Researcher: The target is a bacterial protein annotated as addiction module antitoxin RelB, and the binder is a nanobody, numbered sequentially along its chain.

Target: MEVRYSIALHPSVHKEDLPKLDKMWRRKIRDSVRSKLTTAPELFGVPLRQTLGGLRKLRVGDYRVIYQIEKKVVQILIISHRSVVYKDILKRIH

Starting nanobody: QVQLVESGGGLVQVGGSLRLSCVVSGSTFRFADIGWYRQAPGKRREMVADIDAESDTKYAGSVKGRFTISRDNAKKTSYLQMNNVKPEDTGVYYCRLDSWNEYWGQGTQVTVSS

Here is the predicted structure of the unmutated complex.
Amino acid sequence: MEVRYSIALHPSVHKEDLPKLDKMWRRKIRDSVRSKLTTAPELFGVPLRQTLGGLRKLRVGDYRVIYQIEKKVVQILIISHRSVVYKDILKRIH
Amino acid sequence: QVQLVESGGGLVQVGGSLRLSCVVSGSTFRFADIGWYRQAPGKRREMVADIDAESDTKYAGSVKGRFTISRDNAKKTSYLQMNNVKPEDTGVYYCRLDSWNEYWGQGTQVTVSS
């Protein structure tokens, strides 16, 4: 598929989320985001509901990437373990 | 806006040395991989050297032992030290930033002459 979107990170993803990941998971998540979300972010991620409406979720193993599509930019809001991702995103966006 | 600027290219005699630099602006550098690629006239662009965020390196067989890639995270800069250059090293050398997005520099010309 053709690259049609760029990736932007919420500052806390770079400052807080990425340092917590080991090298292997950082690479695996980055590679999945690049291959899927730069081409068809509306197909590969699933929409979230209710208070998180307008956001989407991509699964990478036990990790979740929550993002928003704004024109030609995919805004990555959080990268977190599935067990805490919903709690953590609610804290980050408020 | 992300920008990669290569410099240090030029004319160098066979057996000589040259140091290329790639300065990155507008992007975080810490978790990115940096690569150097080259394209000779009539050929496809090929990987020359790569250095990852942990400073582990890879080289094309044709340059191993002669070229050294390095990085300076504080300066957001990668260097390619080219020693014992050969005529087949002639080409345009490009820097590649492999991050959440892929970025390329404009290239710098290296010409090896006898």
């Amino acid at each position: 598929m053709e690259v049609r979107y760029s990736i932007a990170l919420h500052p806390s993803v770079h400052k807080e989320d990425l340092p917590k990941l080991d090298k292997m998971w950082r690479r695996k998540i980055r590679d999945s985001v690049r291959s899927k979300l730069t081409t068809a972010p509306e197909l590969f991620g699933v929409p979230l509901r209710q208070t998180l409406g307008g956001l989407r979720k991509l699964r990478v193993g036990d990790y979740r990437v929550i993002y928003q599509i704004e024109k030609k930019v995919v805004q990555i809001l959080i990268i977190s373990h599935r067990s805490v991702v919903y709690k953590d995103i609610l804290k980050r966006i408020h | 806006q992300v920008q990669l600027v290569e410099s240090g290219g030029g004319l160098v005699q066979v057996g000589g040395s040259l140091r290329l630099s790639c300065v990155v602006s507008g992007s975080t550098f810490r978790f990115a991989d940096i690569g150097w690629y080259r394209q000779a006239p009539g050929k496809r662009r090929e990987m020359v050297a790569d250095i990852d965020a942990e400073s582990d390196t890879k080289y094309a067989g044709s340059v191993k032992g002669r070229f050294t890639i390095s990085r300076d995270n504080a300066k957001k800069t990668s260097y390619l030290q080219m020693n014992n250059v050969k005529p087949e090293d002639t080409g345009v050398y490009y820097c590649r930033l492999d991050s959440w997005n892929e970025y390329w520099g404009q290239g710098t010309q290296v010409t090896v002459s006898s």

What is the site like?

Modeller: The target's helices present Lys23, Arg26, Arg27, Arg30 and Arg34, along with His14, Leu18, Pro19, Ile29 and Val33. Its strands add Ser6, Ile7, Leu9 and Ile79. Every structure and binding outcome here comes from computation, not experiment. Each design modifies the working design, the best so far, and replaces it only if predicted to bind better.

Researcher: Binder Thr28 and Phe31 both rest on target His14, and Phe31 also covers Leu18, Pro19 and Arg26. How would T28R/F31P change the interaction?

Modeller: It is predicted to weaken it. Arginine only grazes His14 and proline has no steady contact. Losing the aromatic ring may be the cost, though the changes aren't separated.

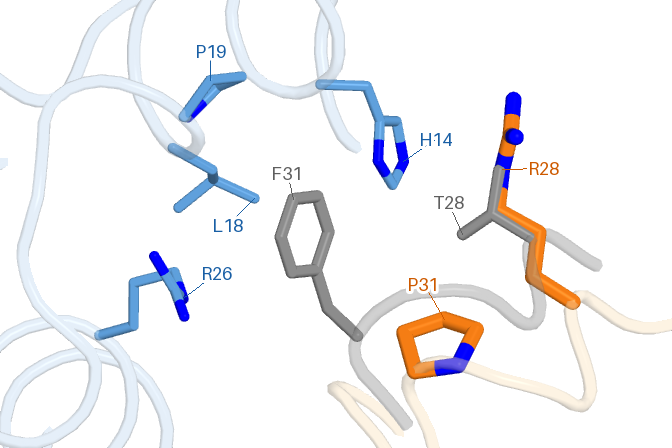
T28R/F31P near target His14, Leu18, Pro19 and Arg26, with old side chains gray, new ones orange and target residues blue. The close-ups each come from a single predicted structure, whose polar contacts are dashed; the description keeps to bonds found in a majority of the models.

Researcher: Binder Arg30 brushes target His14 and Pro19, while Asp52 pairs with target Lys23 and Arg27. Is R30H/D52R a good or bad idea?

Modeller: Neither; predicted binding holds steady. Histidine has no steady contact, and Arg52 lies against Arg27 despite their like charges. Binder Glu54 switches its salt bridges to Arg27, perhaps compensating, while Asp56 loses Lys23.

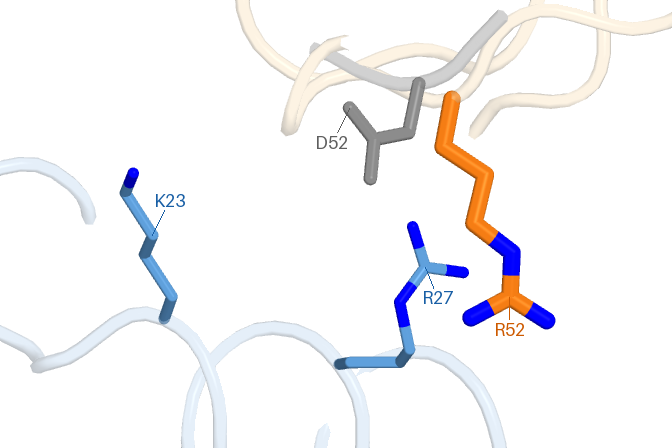
D52R beside target Lys23 and Arg27.

Researcher: Binder Ser99 has a backbone hydrogen bond with target Arg34. Is S99E stronger or weaker?

Modeller: Comparable, in the prediction. Glutamate only skims target His14, Arg30 and Arg34, forming no salt bridge.

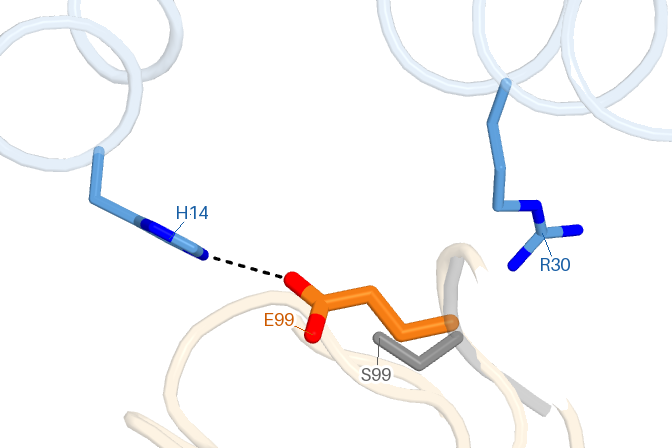
S99E near target His14 and Arg30.

Researcher: Binder Phe31 covers the patch around target Leu18, and Arg96 sits near the like-charged target Arg34. What would F31L/R96S do?

Modeller: It would sharply weaken predicted binding, leaving no reliable pose. Leucine may not replace the ring's broad surface, but either change could be responsible.

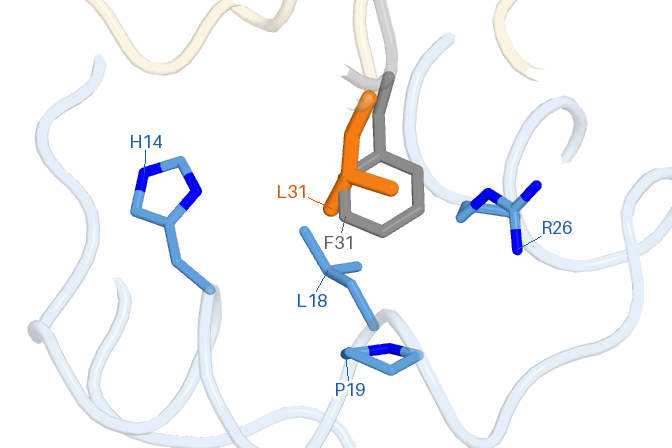
F31L with target His14, Leu18, Pro19 and Arg26.

Researcher: Binder Glu54 forms salt bridges with target Lys23 and Arg26. Good idea or bad, E54K?

Modeller: Bad; predicted affinity plunges, and the complex has no dependable arrangement. Lysine probably trades attraction for repulsion.

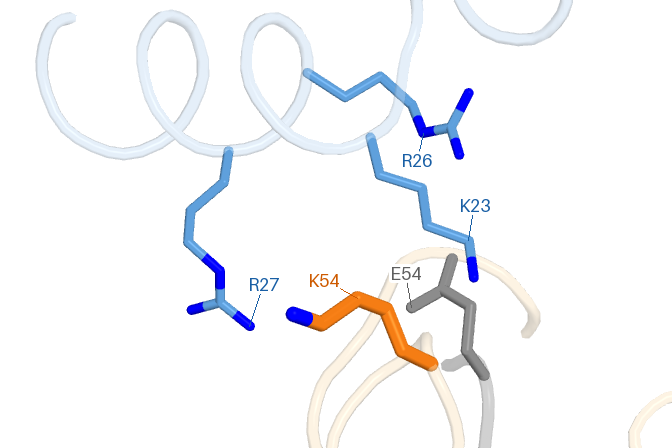
E54K near target Lys23, Arg26 and Arg27.

Researcher: Binder Thr28 leans on target His14. Would you call T28F stronger or weaker?

Modeller: Neither, as modelled. Phenylalanine leans on the same histidine, and its bulk finds no new partner.

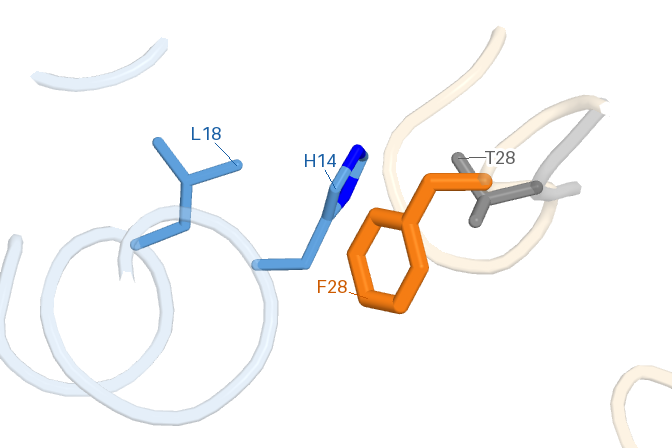
T28F near target His14 and Leu18.

Researcher: How about T28G, removing that side chain from target His14?

Modeller: It likely wouldn't change predicted binding. The contact disappears, suggesting it contributes little.

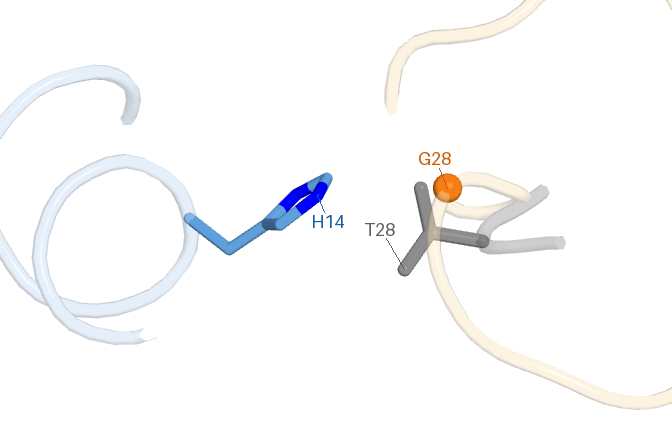
T28G beside target His14.

Researcher: Back at binder Ser99, with its backbone bond to target Arg34, is S99K a good idea?

Modeller: No, predicted binding drops. Lysine merely brushes target His14, and binder Thr28, Asp98 and Trp100 each lose a contact. Positive charge near the target's arginines may unsettle the loop.

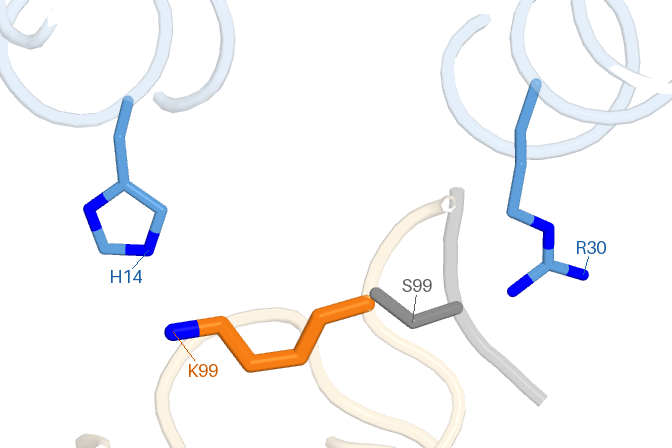
S99K near target His14 and Arg30.

Researcher: Binder Thr28 touches target His14, while Trp100 nestles among target Ile7, Leu9, Leu18, Ile29, Arg30, Val33 and Ile79. Is T28A/W100E stronger or weaker?

Modeller: Far weaker, with no credible pose predicted. Since position 28 tolerates even glycine, the likelier cause is a charge in that greasy pocket.

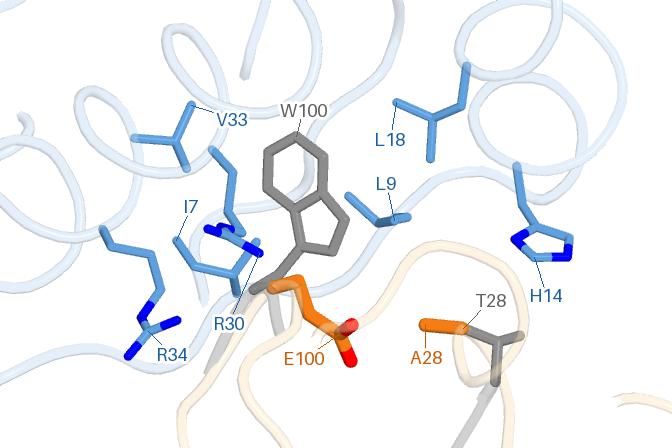
T28A/W100E with target Ile7, Leu9, His14, Leu18, Arg30, Val33 and Arg34.

Researcher: Binder Asp98 has a salt bridge to target Arg34 and a backbone hydrogen bond with target Arg30. How would D98E affect things?

Modeller: Predicted binding stays about level. Glutamate keeps both and adds packing against Arg34, without evident benefit.

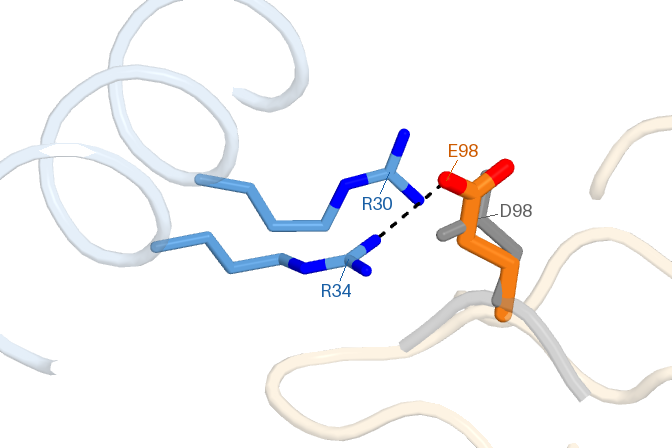
D98E beside target Arg30 and Arg34.

Researcher: Binder Arg30 grazes target His14 and Pro19, and Asp33 bridges to target Arg27 and Arg30. Good or bad, R30N/D33G?

Modeller: Neither; modelled affinity holds. Neither new residue keeps a steady contact, so those salt bridges seem dispensable, at least when the binder also sheds a positive charge.

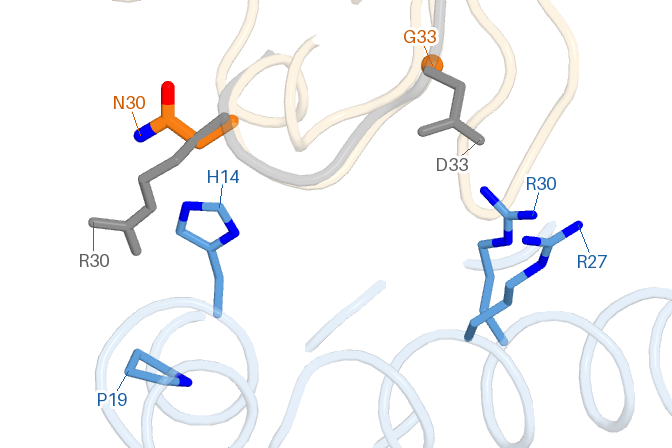
R30N/D33G near target His14, Pro19, Arg27 and Arg30.

Researcher: Binder Asp98 still engages target Arg30 and Arg34. Stronger or weaker with D98L?

Modeller: Stronger in the prediction, so this becomes the working design. Leucine loses the salt bridge but keeps the backbone bond and packs against both arginines, probably along their nonpolar stems. The backbone bond to Arg34 shifts from binder Ser99 to Trp100, and binder Arg96 no longer crowds Arg34.

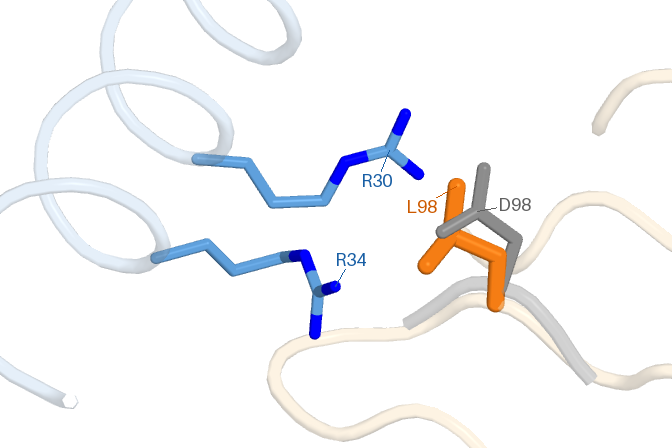
D98L beside target Arg30 and Arg34.

Researcher: Binder Glu54 now rests on target Lys23 and pairs with Arg26. What would E54W do?

Modeller: It would greatly weaken predicted binding. Tryptophan touches both residues, but here packing apparently cannot replace charge pairing.

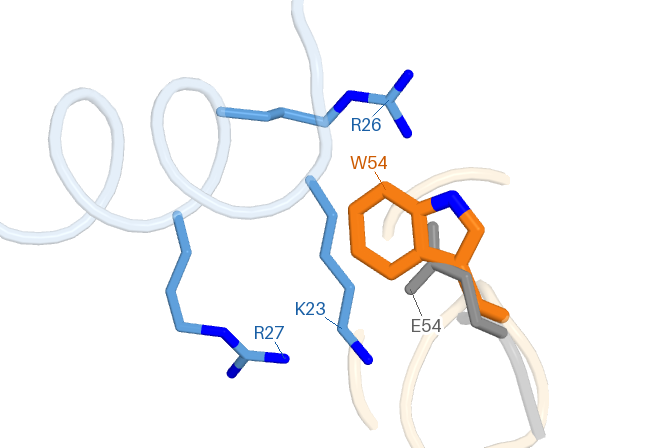
E54W near target Lys23, Arg26 and Arg27.

Researcher: Binder Ala53 has no steady contact, while Trp100 fills the target's hydrophobic pocket. Is A53G/W100Y a good or bad idea?

Modeller: Good; predicted affinity rises, and both changes join the working design. Gly53 still has no steady contact. Tyrosine keeps target Ile7, Leu9, Arg30 and Val33, but loses Leu18, Ile29, Ile79 and the backbone bond to Arg34. The contacts don't explain the gain, and neither change can be credited alone.

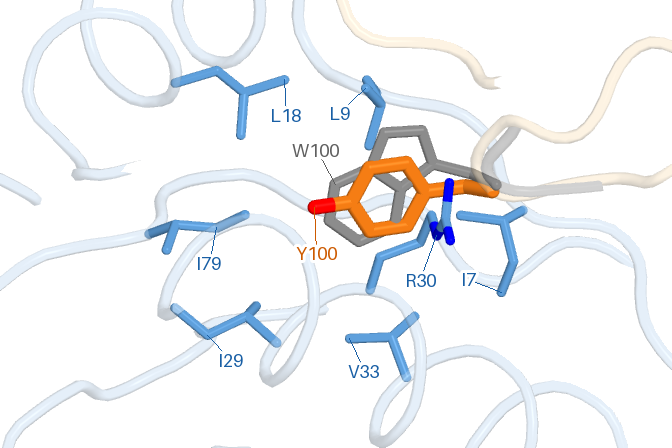
W100Y among target Ile7, Leu9, Leu18, Ile29, Arg30, Val33 and Ile79.

Researcher: Binder Glu54 engages target Lys23 and Arg26, and Leu98 lies against target Arg30 and Arg34. Is E54D/L98D stronger or weaker?

Modeller: Much weaker, as computed. The aspartates form salt bridges with Arg26 and Arg34 respectively, but the packing at both positions and the backbone bond to Arg30 vanish. Undoing the leucine probably hurts, and the shorter acid at 54 may too.

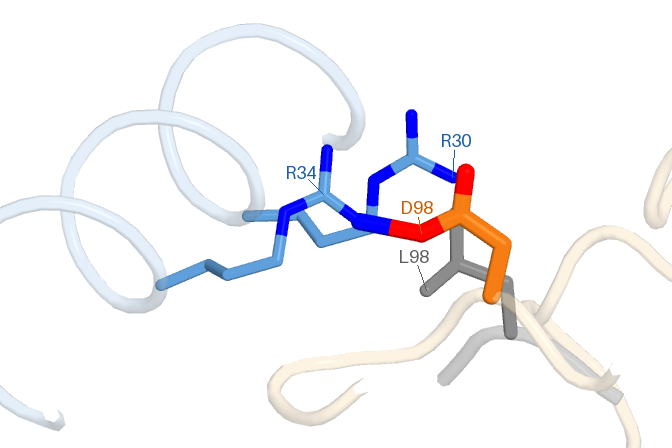
L98D beside target Arg30 and Arg34.

Researcher: Binder Asp56 pairs with target Lys23, and Glu102 just reaches target Arg34. How would D56E/E102Y alter the interaction?

Modeller: The prediction is far weaker binding, with no trustworthy pose. One acid lengthens and another disappears, but the contacts don't reveal which matters.

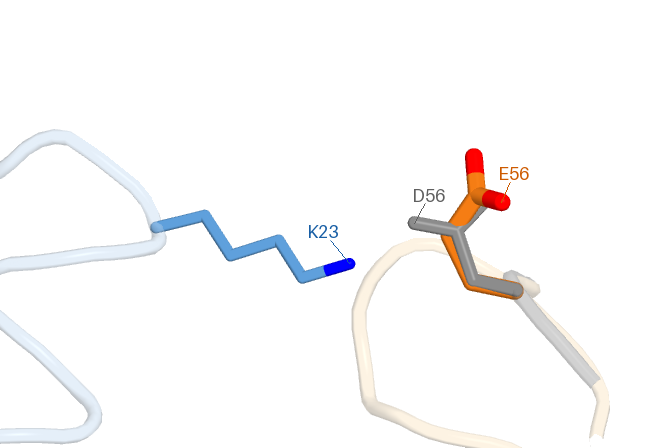
D56E near target Lys23, with the variant laid onto the earlier design's pose.

Researcher: Binder Arg30 skims target His14, while Asn101 rests on target Ile7 and hydrogen-bonds to its backbone. Good or bad, R30D/N101D?

Modeller: Bad; expected affinity falls steeply. Asp30 still skims His14, but Asp101 only brushes target Ile7 and Arg34, and binder Leu98 loses its backbone bond. Aspartate lacks asparagine's hydrogen-donating amide, a plausible cause, though not isolated here.

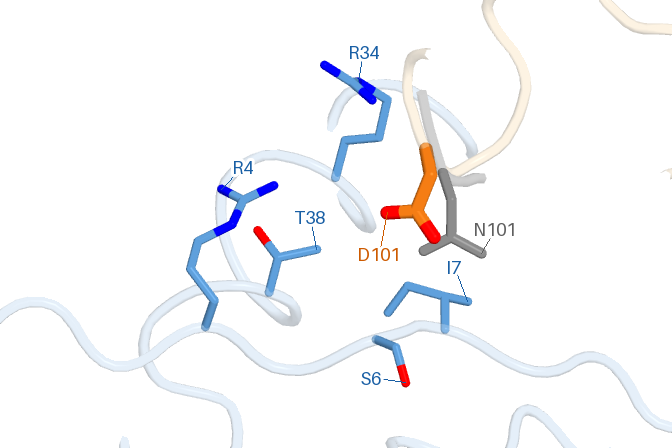
N101D near target Arg4, Ser6, Ile7, Arg34 and Thr38.

Researcher: With that same Asn101 bond to target Ile7 in place, is N101L stronger or weaker?

Modeller: Far weaker, by prediction. Leucine leaves Ile7 for target Val3 and Thr38. Its side chain cannot hydrogen-bond, which supports a role for the amide.

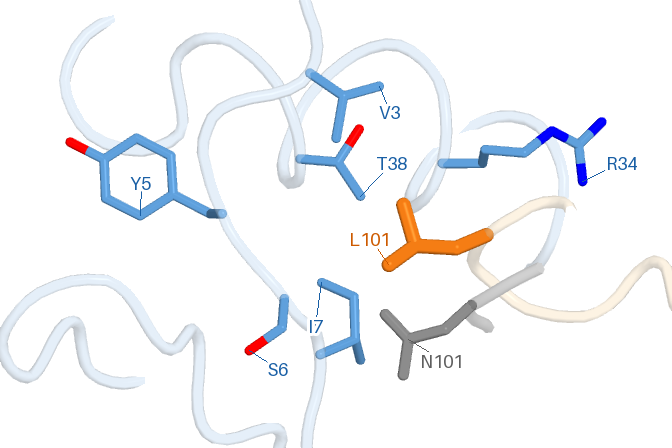
N101L near target Val3, Tyr5, Ser6, Ile7, Arg34 and Thr38.

Researcher: Binder Ser99 now only grazes target Arg30 and Arg34. What would S99L do?

Modeller: It would weaken predicted binding. Leucine gains a backbone bond with Arg34, but binder Leu98 loses its own with target Arg30, and the salt bridges of binder Asp33 and Asp52 shift. The side chain may nudge the binder out of position.

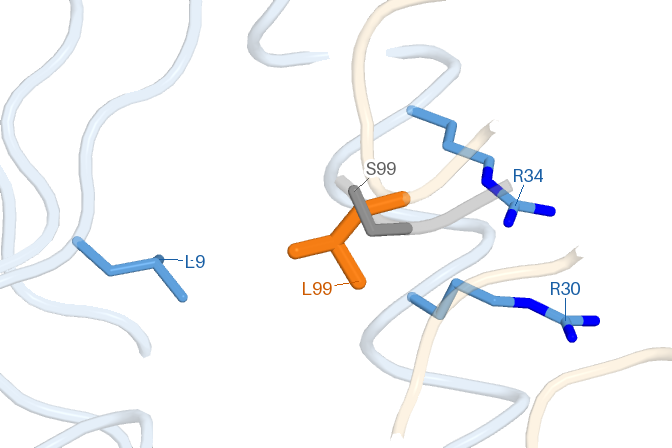
S99L near target Leu9, Arg30 and Arg34.

Researcher: Which design is best overall?

Modeller: The one carrying A53G/D98L/W100Y, predicted to bind far better than the start, with a confidently modelled interface.

Final nanobody: QVQLVESGGGLVQVGGSLRLSCVVSGSTFRFADIGWYRQAPGKRREMVADIDGESDTKYAGSVKGRFTISRDNAKKTSYLQMNNVKPEDTGVYYCRLLSYNEYWGQGTQVTVSS

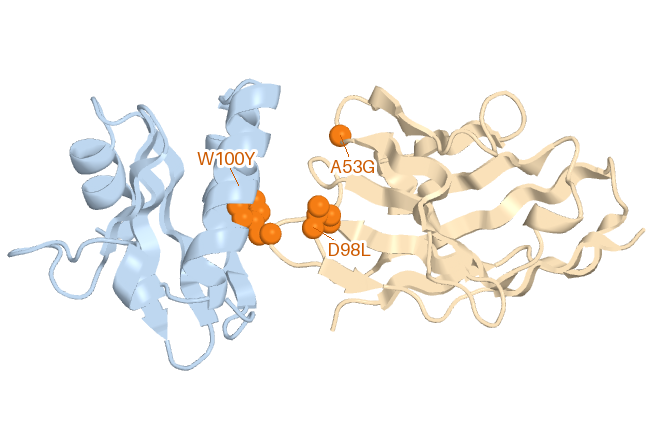
The final complex, with the target pale blue, the binder pale orange and side chains that differ from the start as orange spheres.

Researcher: So what does this target want from a binder?

Modeller: In the binder's CDR3, the predictions favor leucine at 98 against the target's arginines, an aromatic at 100 in the hydrophobic pocket, and asparagine at 101 bonding to the backbone of target Ile7. Tyrosine at 100 does best, though only seen alongside Gly53. They also favor Glu54 facing target Lys23 and Arg26, and probably Phe31 over the Leu18 patch.

Binder position 28 is forgiving, and the salt bridges from Asp33 and Asp52 appear less important. The predictions argue against lysine or tryptophan at 54, lysine or leucine at 99, losing the amide at 101, and probably an acid at 100. Even on this positively charged surface, each acid's value depends on where it sits.